Student: The patch this binder has to cover looks awkward. Its middle is greasy, which calls for oil-loving side chains, yet acidic, basic and amide groups sit among the greasy ones, and each loses water when it is covered. How can one surface suit both? The target is an ASCH domain-containing protein from Lactobacillus, and the binder is a nanobody.
Target sequence: MSEKYVSFEYEKNPVSIGMVSKNGWKQVIGTAVKIENIEIVYIHIDQNTVAVTDTVTGLIHKTIKIPFKINSAKEMERTTVPYSAMFAAELDRAGISKVKAKWGSELKDLEKKYGSKPPTIWLTKEMFELVKKNYEEY
Starting nanobody: DVQLVESGGGLVQPGGSLRLSCAASESLLSSYPMAWYRQGPGEQRELVAVIISPDQQNYADSVKGRFTISRDNAKNMVYLLMSNLRPEDTAVYYCNRDKRDPWGQGTQVTVSS

This is the structural model for those sequences.
């Protein structure tokens, strides 16, 4: 197994990223996982559903159905480890340069249709806790 | 580093309203969340409101429903509209990009009868 897979960080890296909606770009809150030089983002769609996306395109790669409520960062981390490991294995097989090139091309297409993607905004823990505390109302 | 200047504080009676302003020296506001913090006498600075995007504002429970954060990116301004003010809202108010900048002088809000 590559040392790269063992070292990926499940730090609580809260982030706001642009994702495409019916009305253009929309900022969505999630938790980023850094795998080598690539960042994937896990986003609560609802209590039992987590979307997997990336900071470059904001496109959904996969939706994860969870049989229990996700009530904490620890539970979110536990839920996402298998999928982060699977992505790391796919990255190693496909090659990081090819993934970056694909995402770059996809971003160009999205920006042609919807305008410039808004910047990725990294949140402090304090700000994320304020935002997360209000999550139940979404 | 962005320079931040707070203004609009003052003395107001309970139930009153004030609008705080935060002027930024650069046009980086749209790239970062903006927040208002407050520090009461002998207390630690606490986060009271955040604006991440035009559609995304969040508030501490103690001010929810009474305070509204907004921003005008064209003018490099962030605002905090405070209504139905209470004595416990008395504090020095500061704005910041999620603690990324040097703190300004703040603006004093005093709620007293």
């Amino acid at each position: 197994m590559s040392e790269k897979y063992v070292s990926f960080e499940y730090e609580k890296n809260p982030v706001s990223i642009g994702m495409v909606s019916k009305n253009g770009w929309k900022q969505v809150i999630g938790t980023a996982v850094k795998i080598e030089n690539i960042e994937i983002v896990y986003i609560h769609i609802d209590q039992n559903t987590v979307a997997v996306t990336d900071t470059v395109t904001g496109l959904i790669h996969k939706t994860i159905k969870i049989p229990f409520k996700i009530n904490s960062a620890k539970e979110m981390e536990r839920t996402t480890v298998p999928y982060s490991a699977m992505f790391a294995a796919e990255l190693d097989r496909a090659g990081i340069s090819k993934v970056k090139a694909k995402w770059g091309s996809e971003l160009k297409d999205l920006e042609k249709k919807y305008g410039s993607k808004p910047p990725t905004i990294w949140l402090t823990k304090e700000m994320f806790e304020l935002v997360k505390k209000n999550y139940e109302e979404y | 580093d962005v320079q931040l200047v707070e203004s609009g504080g003052g003395l107001v009676q309970p139930g009153g309203s004030l609008r705080l302003s935060c002027a930024a020296s650069e046009s980086l506001l749209s790239s970062y969340p903006m927040a208002w913090y407050r520090q009461g006498p002998g207390e630690q600075r606490e986060l009271v409101a955040v604006i991440i995007s035009p559609d995304q504002q969040n508030y501490a429970d103690s001010v929810k429903g009474r305070f509204t954060i907004s921003r005008d990116n064209a003018k490099n301004m962030v605002y905090l509209l405070m209504s139905n003010l209470r004595p416990e809202d008395t504090a020095v108010y500061y704005c910041n990009r999620d603690k990324r900048d040097p703190w300004g002088q703040g603006t004093q809000v005093t709620v007293s009868s």

Tutor: By matching each part of the patch with suitable chemistry. On the target, Ile121, Leu123, Met127, Leu130 and Val131 form most of the greasy area. Glu126 brings negative charge, Lys133 positive charge, and Gln27, Thr124 and Asn134 polar groups. The nanobody meets them mainly with its three variable loops, CDR1 to CDR3, and residues are numbered straight along each chain. Nothing here is measured: the structures are models, and every effect on binding is read from how a structure prediction model scores the interface.

Student: Start with Ser31Asn and Asn58Leu together. Binder Ser31, in CDR1, sits loosely near target Pro119 and Ile121. Binder Asn58, in CDR2, lies against Leu130 and Val131. Does a greasier residue 58 help?

Tutor: No, the pair is predicted to bind more weakly, so the starting design stays the best design so far. The model finds no placement it trusts for either new side chain. Leucine looks suited to Leu130 and Val131, but it gives up asparagine's polar amide, which may matter at the edge of the greasy area. The two substitutions came together, so neither can be blamed alone.

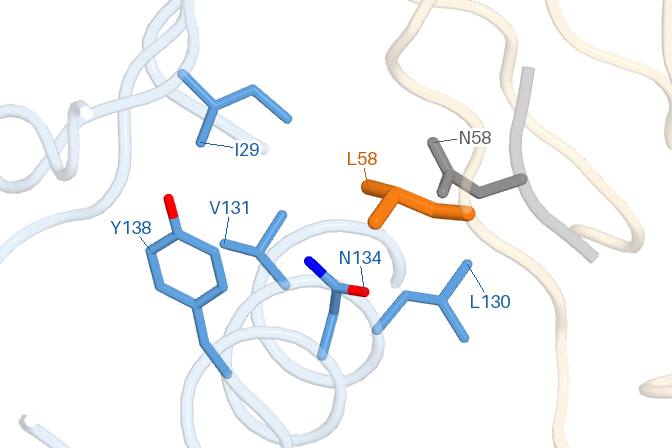
Asn58Leu, with the old side chain in gray, the new one in orange and target residues Ile29, Leu130, Val131, Asn134 and Tyr138 in blue. The close-ups each come from a single predicted structure, whose polar contacts are dashed; a bond that most other predictions lack is treated as absent in the text.

Student: Next is Lys99Arg in CDR3. Lys99 forms a salt bridge with the target's Glu126. Both side chains are positive, so does the swap matter?

Tutor: It does: the modelled interface improves, and Arg99 is carried forward. The salt bridge with Glu126 remains, and binder Ile52 now also touches Val131. Arginine spreads its charge over a broader group than lysine, which may suit the acidic partner better.

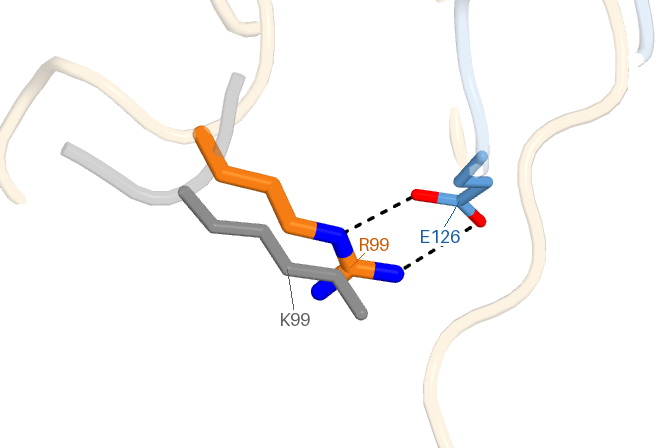
Lys99Arg beside the target's Glu126.

Student: Now Pro33Tyr with Asp98Ser. Pro33, in CDR1, rests on target Ile121. Asp98, in CDR3, hydrogen-bonds to both the side chain and the backbone of Thr124, and also touches Met127. What happens when one grows and the other shrinks?

Tutor: The double variant is expected to be a far weaker binder, and the best design so far is kept. Neither new residue gets a dependable position in the model. Tyrosine may be too bulky for proline's place, and serine lacks aspartate's charge, but this step cannot divide the loss between them.

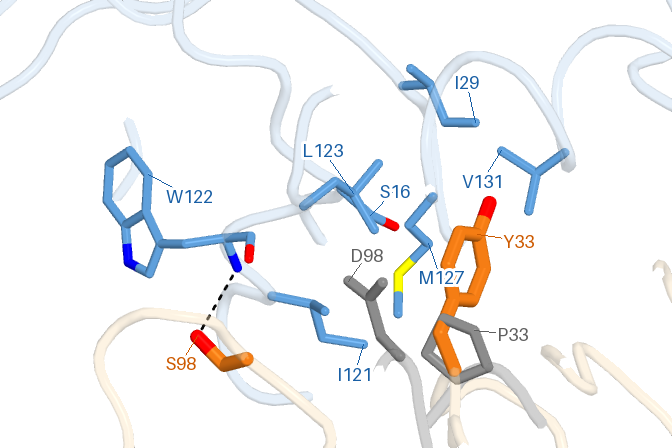
Pro33Tyr and Asp98Ser, with target residues Ser16, Ile29, Ile121, Trp122, Leu123, Met127 and Val131.

Student: Then Asn58Asp and Tyr59Phe, both in CDR2. Asn58 now touches Leu130, Val131 and Asn134, while Tyr59 only grazes Leu130. Could a negative charge at 58 exploit nearby Lys133?

Tutor: The prediction says otherwise: this is a weaker binder, and it is set aside. No reliable contacts can be read for Asp58 or Phe59. A full charge is costly to bury against Leu130 and Val131, which may outweigh any attraction to Lys133. The change at 59 could also contribute.

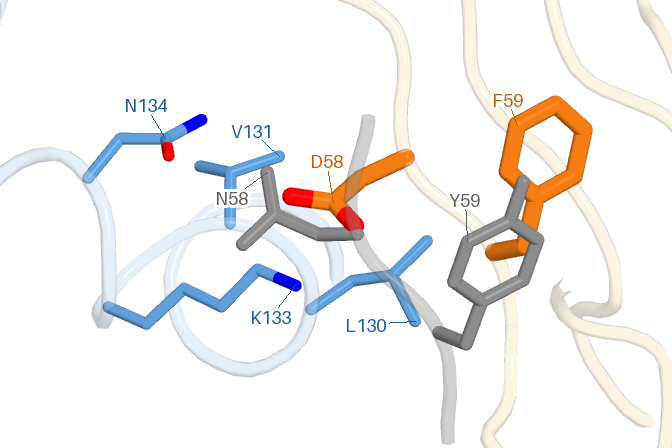
Asn58Asp and Tyr59Phe near target residues Leu130, Val131, Lys133 and Asn134.

Student: What about Ala35Ser with Tyr59Ser? Ala35, in CDR1, comes only lightly near target Met127, and Tyr59 is still at the fringe by Leu130.

Tutor: Together they are predicted to bind more weakly, so both original residues stay. The model cannot place either serine with confidence. Serine is more polar than alanine and far smaller than tyrosine, so both changes make the surface less greasy. That may be the cost, though the contacts being replaced were slight and do not explain much.

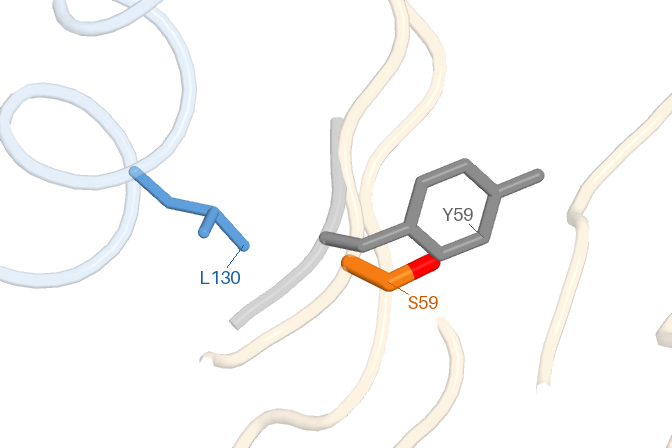
Tyr59Ser beside the target's Leu130.

Student: The next step pairs Leu28Thr with Asp98Asn. Leu28, in CDR1, has no steady contact with the target. Asp98 still holds Thr124 by hydrogen bonds. Asparagine is nearly the same size as aspartate, so is it a fair substitute?

Tutor: The modelled interface deteriorates badly, and the best design so far is unchanged. Residue 98 no longer has a trustworthy set of contacts. Asparagine keeps the size but loses the negative charge, so the charge may matter. Since Leu28 changed too, that remains a suspicion.

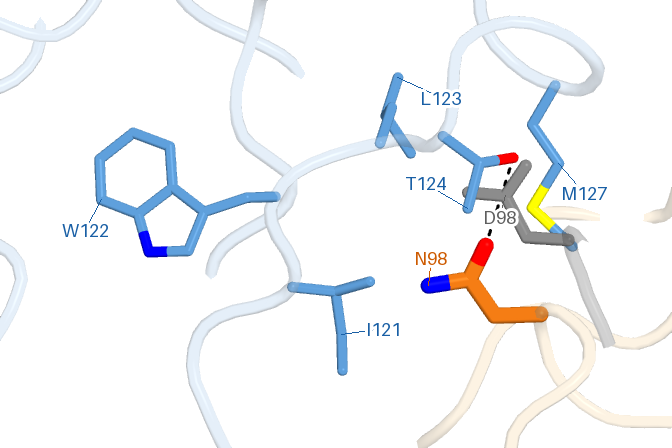
Asp98Asn, with target residues Ile121, Trp122, Leu123, Thr124 and Met127.

Student: Here is a single substitution, Tyr32Gly in CDR1. The tyrosine lies on target Ile121. What if its side chain simply goes?

Tutor: The glycine variant is expected to be a weaker binder, and Tyr32 stays. The model offers no firm position for Gly32. With no side chain, glycine cannot replace the aromatic ring's cover over Ile121, a likely reason for the loss. Only one residue changed, so the effect belongs to this position.

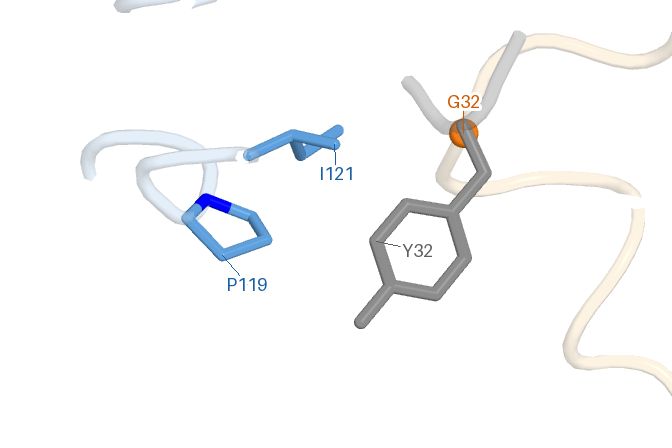
Tyr32Gly laid onto the earlier design's pose, with target residues Pro119 and Ile121.

Student: Back to residue 33, this time with Pro33Ala alone. Proline touches Ile121, and alanine has less surface to offer. Is that a loss?

Tutor: It is a gain: this variant is predicted to bind more tightly and becomes the best design so far. The whole pose shifts. Ala33 lies on target Leu123 and forms a backbone-to-backbone hydrogen bond with Trp122. Ser31 gains the same kind of bond, Tyr32 moves onto Trp122, and Ile52 reaches Ile121 but leaves Ile29. Asp98 loses its hydrogen bonds to Thr124, so the new pose has a price. Alanine's small size may let this loop sit closer.

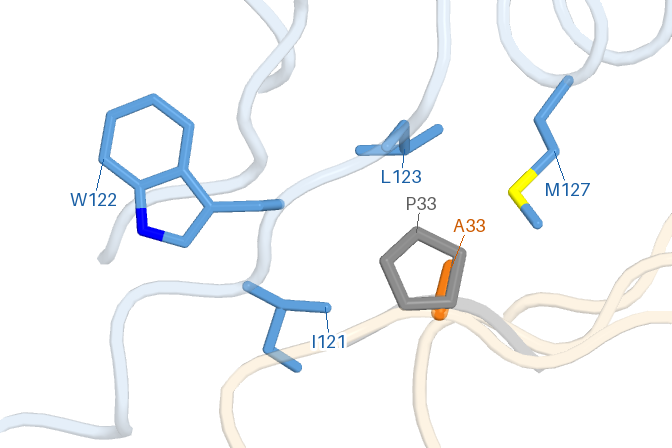
Pro33Ala, with the old binder laid onto the new pose and target residues Ile121, Trp122, Leu123 and Met127.

Student: Two CDR2 changes come next, Ser53Thr and Gln56Ile. Ser53 is just within reach of target Ile121, and Gln56 brushes Ser16, Gln27 and Ile29. Can they do more?

Tutor: Yes, the modelled interface improves, and both are kept. Thr53 and Ile56 now each rest firmly on Gln27. Nearby, Val50 gains contact with Val131, and Asn58's side chain gains a hydrogen bond to the backbone of Leu130. Asn58's packing on Asn134 and a backbone hydrogen bond from Tyr59 to Asn134 disappear. Both new side chains have more greasy surface than the old ones, which may help, but the gain belongs to the pair.

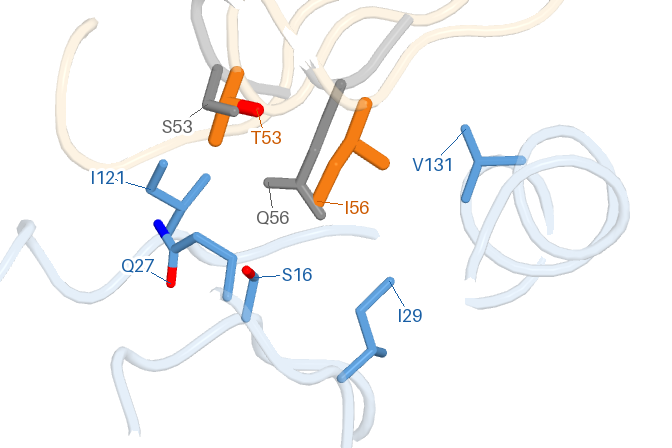
Ser53Thr and Gln56Ile, with target residues Ser16, Gln27, Ile29, Ile121 and Val131.

Student: Now Asn58Arg by itself. Asn58 hydrogen-bonds to Leu130's backbone and to Asn134, and lies on Leu130 and Val131. Would a longer side chain gather more?

Tutor: It is predicted to bind more weakly, so asparagine stays. Arg58 still covers Leu130, Val131 and Asn134, but both hydrogen bonds are gone, and Val50 and Ile52 lose contact with Val131. A long, positive side chain may be a poor fit here, with Lys133 close by.

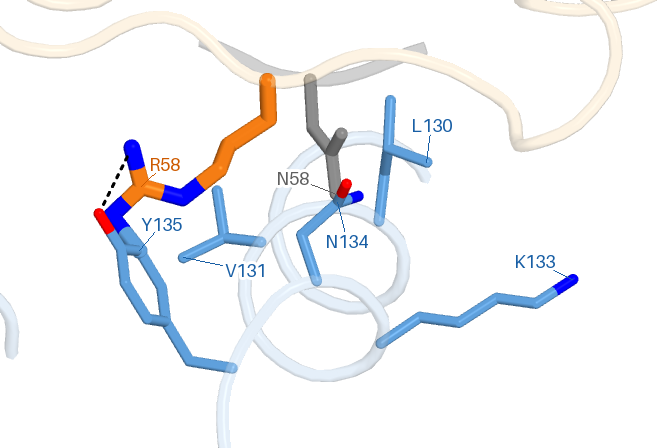
Asn58Arg among target residues Leu130, Val131, Lys133, Asn134 and Tyr135.

Student: Next, Tyr32Trp and Asp98Phe. Tyr32 now lies on target Trp122, and Asp98 on Thr124. Do two larger aromatic residues strengthen the contact?

Tutor: The prediction is a far weaker binder, and neither is kept. No settled contacts emerge for Trp32 or Phe98. Replacing aspartate with phenylalanine swaps a small charged group for a large greasy one beside polar Thr124, a plausible mismatch. Tryptophan's share of the loss is unknown.

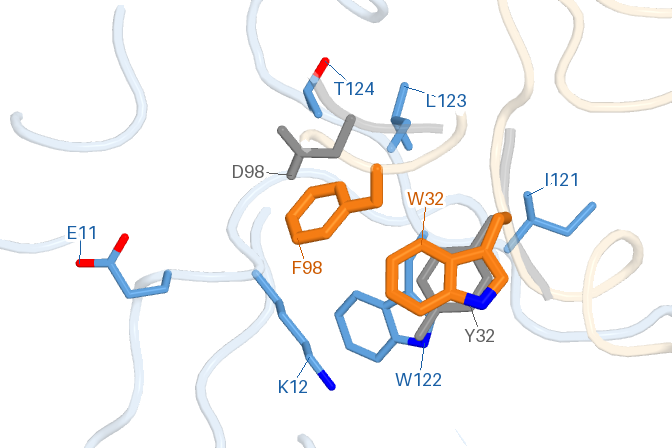
Tyr32Trp and Asp98Phe laid onto the earlier design's pose, with target residues Glu11, Lys12, Ile121, Trp122, Leu123 and Thr124.

Student: Asn58Gly removes residue 58's side chain altogether, along with its hydrogen bonds to Leu130's backbone and to Asn134. How much do those bonds count?

Tutor: Less than you might think: predicted binding is about the same, and the best design so far keeps Asn58. Gly58 only skims Leu130, Val131 and Asn134. Ala33 and Leu47 gain contact with Met127, and Ile52 with Ser16, while the CDR1 contacts with Trp122 are lost. Those gains may offset the losses. Glycine is also small, so it avoids arginine's bulk and charge.

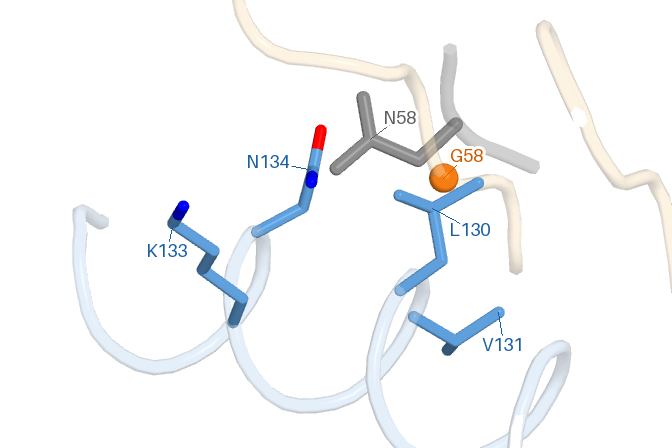
Asn58Gly, with target residues Leu130, Val131, Lys133 and Asn134.

Student: Then Val50Leu and Ile52Leu, both in CDR2. Val50 touches Met127, Leu130 and Val131; Ile52 touches Ile121, Leu123 and Val131. All these side chains are greasy, so is leucine interchangeable?

Tutor: Not according to the model: the interface deteriorates sharply, and the pair is dropped. Neither leucine has a position the model stands behind. Greasiness is preserved, so shape is the likelier problem: valine and isoleucine branch close to the backbone, leucine further out. Which leucine does the harm is unresolved.

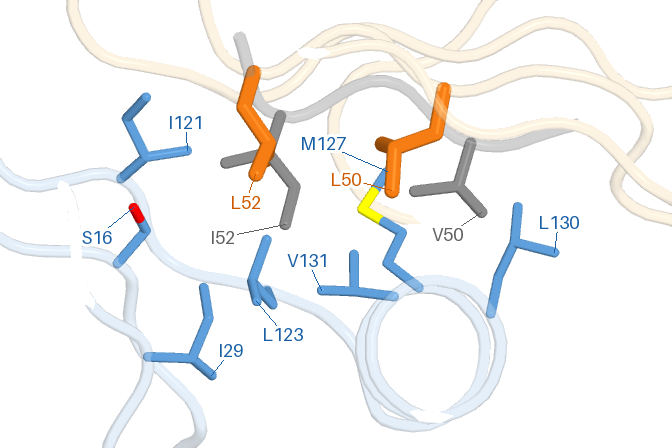
Val50Leu and Ile52Leu, with target residues Ser16, Ile29, Ile121, Leu123, Met127, Leu130 and Val131.

Student: Ala33Arg is next, alone. Ala33 lies on Leu123 and shares a backbone hydrogen bond with Trp122. Can that place take a long, charged side chain?

Tutor: It is expected to be a much weaker binder, and Ala33 remains. The model no longer gives residue 33 a believable set of contacts. Arginine is both large and charged, a likely poor match for a spot where small alanine meets greasy Leu123.

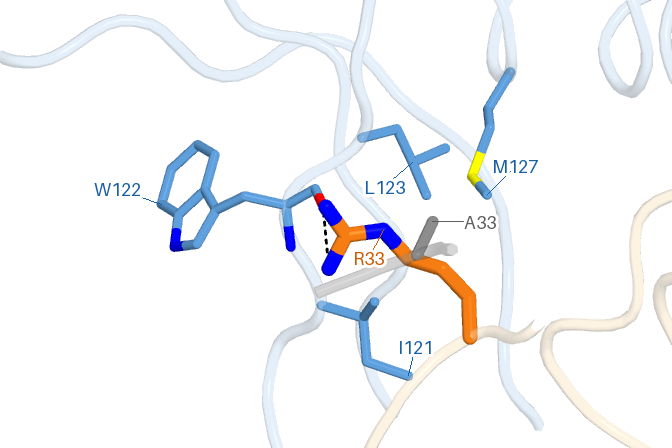
Ala33Arg, with target residues Ile121, Trp122, Leu123 and Met127.

Student: Perhaps an uncharged side chain is different. This step has Ala33Met with Asn58Ser, while Asn58 still has its two hydrogen bonds and its greasy contacts.

Tutor: This pair, too, is predicted to bind far more weakly, and it is not carried forward. Contacts at both positions become uncertain. Methionine is greasy but much larger than alanine, so size at 33 may be the trouble. Serine at 58 could share the blame.

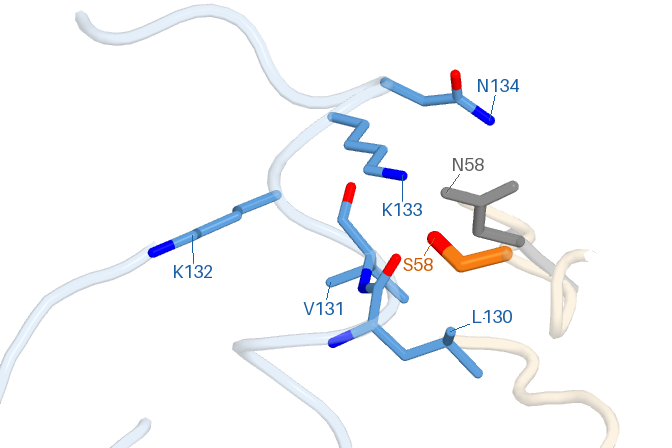
Asn58Ser laid onto the earlier design's pose, with target residues Leu130, Val131, Lys132, Lys133 and Asn134.

Student: Ser31Leu, alone, puts a greasy side chain near target Pro119. Ser31 currently has a backbone-to-backbone hydrogen bond with Trp122. Does the extra cover pay?

Tutor: No, the modelled interface deteriorates, and Ser31 stays. Leu31 does pack against Pro119 and even keeps the bond with Trp122. On contacts alone it should look better, so they do not explain the result.

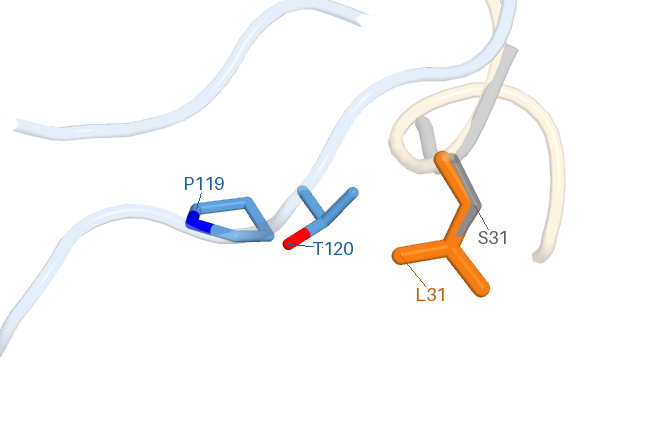
Ser31Leu near target residues Pro119 and Thr120.

Student: Now Ile52Val with Gln57Thr. Ile52 covers Ile121, Leu123 and Val131, and Gln57 uses its backbone to hydrogen-bond to Asn134. Is trimming residue 52 risky?

Tutor: The pair is predicted to bind more tightly and becomes the best design so far. Val52 gives up Leu123 but keeps Ile121 and Val131, and Thr57 keeps the backbone bond to Asn134. Ile56 also reaches Val131, and framework Tyr37 gains a hydrogen bond to Glu126. Slightly smaller Val52 may let its neighbours settle better, but the two substitutions are not separated.

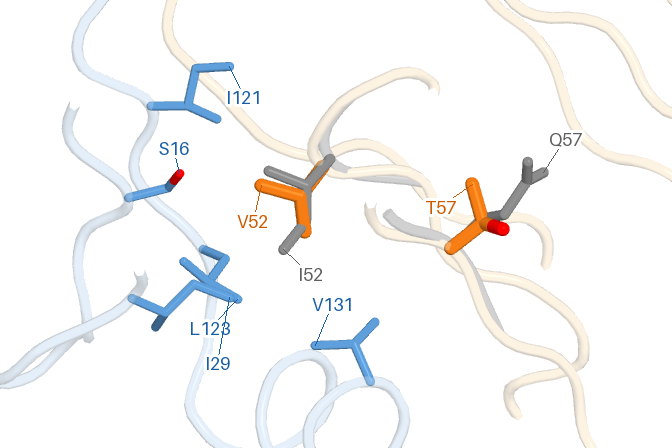
Ile52Val and Gln57Thr, with target residues Ser16, Ile29, Ile121, Leu123 and Val131.

Student: Finally, Val52Ile with Asn58Met. This restores isoleucine at 52 and places a long, greasy side chain at 58, where asparagine bonds to Leu130's backbone and Asn134.

Tutor: It is expected to be a far weaker binder, so the best design so far stands. Ile52 regains Leu123 but loses Val131. Met58 still covers Leu130, Val131 and Asn134 without the hydrogen bonds. Val50 lets go of Leu130 and Val131, and Ile56 of Ile29. The added bulk may push these neighbours out of place, though neither substitution is tested alone here.

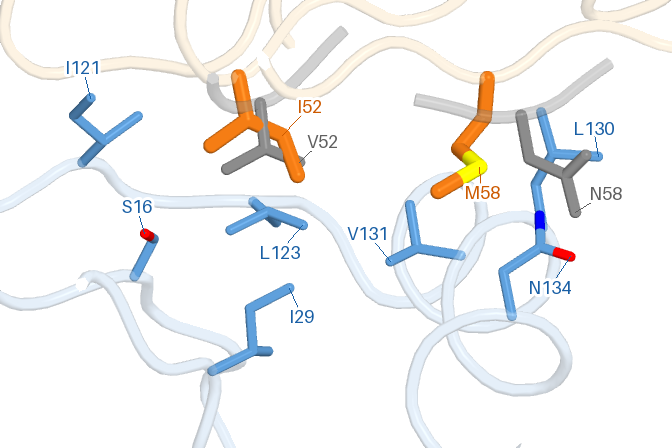
Val52Ile and Asn58Met, with target residues Ser16, Ile29, Ile121, Leu123, Leu130, Val131 and Asn134.

Student: So which design comes out on top?

Tutor: The one from the step with Ile52Val and Gln57Thr. It also carries Lys99Arg, Pro33Ala, Ser53Thr and Gln56Ile, and is predicted to bind far more tightly than the starting design.
Final nanobody: DVQLVESGGGLVQPGGSLRLSCAASESLLSSYAMAWYRQGPGEQRELVAVIVTPDITNYADSVKGRFTISRDNAKNMVYLLMSNLRPEDTAVYYCNRDRRDPWGQGTQVTVSS

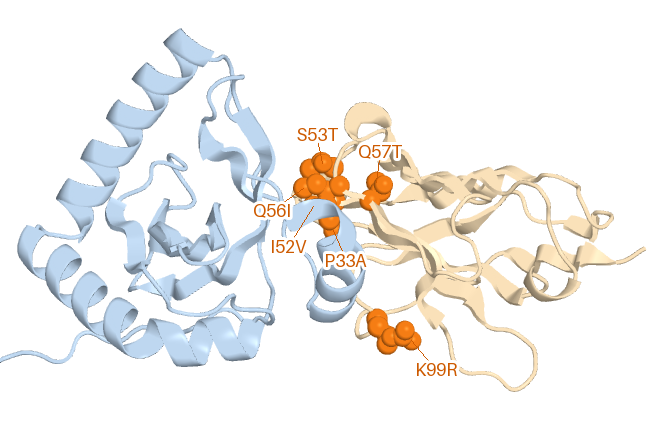
The whole final complex, with the target in pale blue, the binder in pale orange and the side chains that differ from the start as orange spheres.

Student: What, then, does this target want from a binder?

Tutor: The predictions favor a close-fitting CDR1. Residue 33 should be small: alanine beats proline, arginine alone is far worse, and tyrosine and methionine fail in company. Keep Tyr32 for its aromatic cover, now over Trp122, since glycine alone is worse. Keep Ser31 as well, because leucine there is worse despite an added contact.

In CDR2, the greasy area formed by Ile121, Met127, Leu130 and Val131 suits compact, branched side chains: Val50, Val52 and Ile56. Avoid leucine at both 50 and 52, though only the pair was tried. Thr53 and Ile56 cover Gln27, and Thr57 keeps a backbone bond to Asn134, but each arrived with a partner, so their separate worth is unknown. At 58, asparagine and glycine are about equal and arginine is worse. Leucine, aspartate, serine and methionine all lose there, each alongside another change.

In CDR3, put a positive charge at 99 to face Glu126, with arginine favored over lysine. Keep Asp98 beside Thr124: serine, asparagine and phenylalanine all come with large predicted losses, though never alone. Above all, greasy contact is not enough here; the side chain must also fit.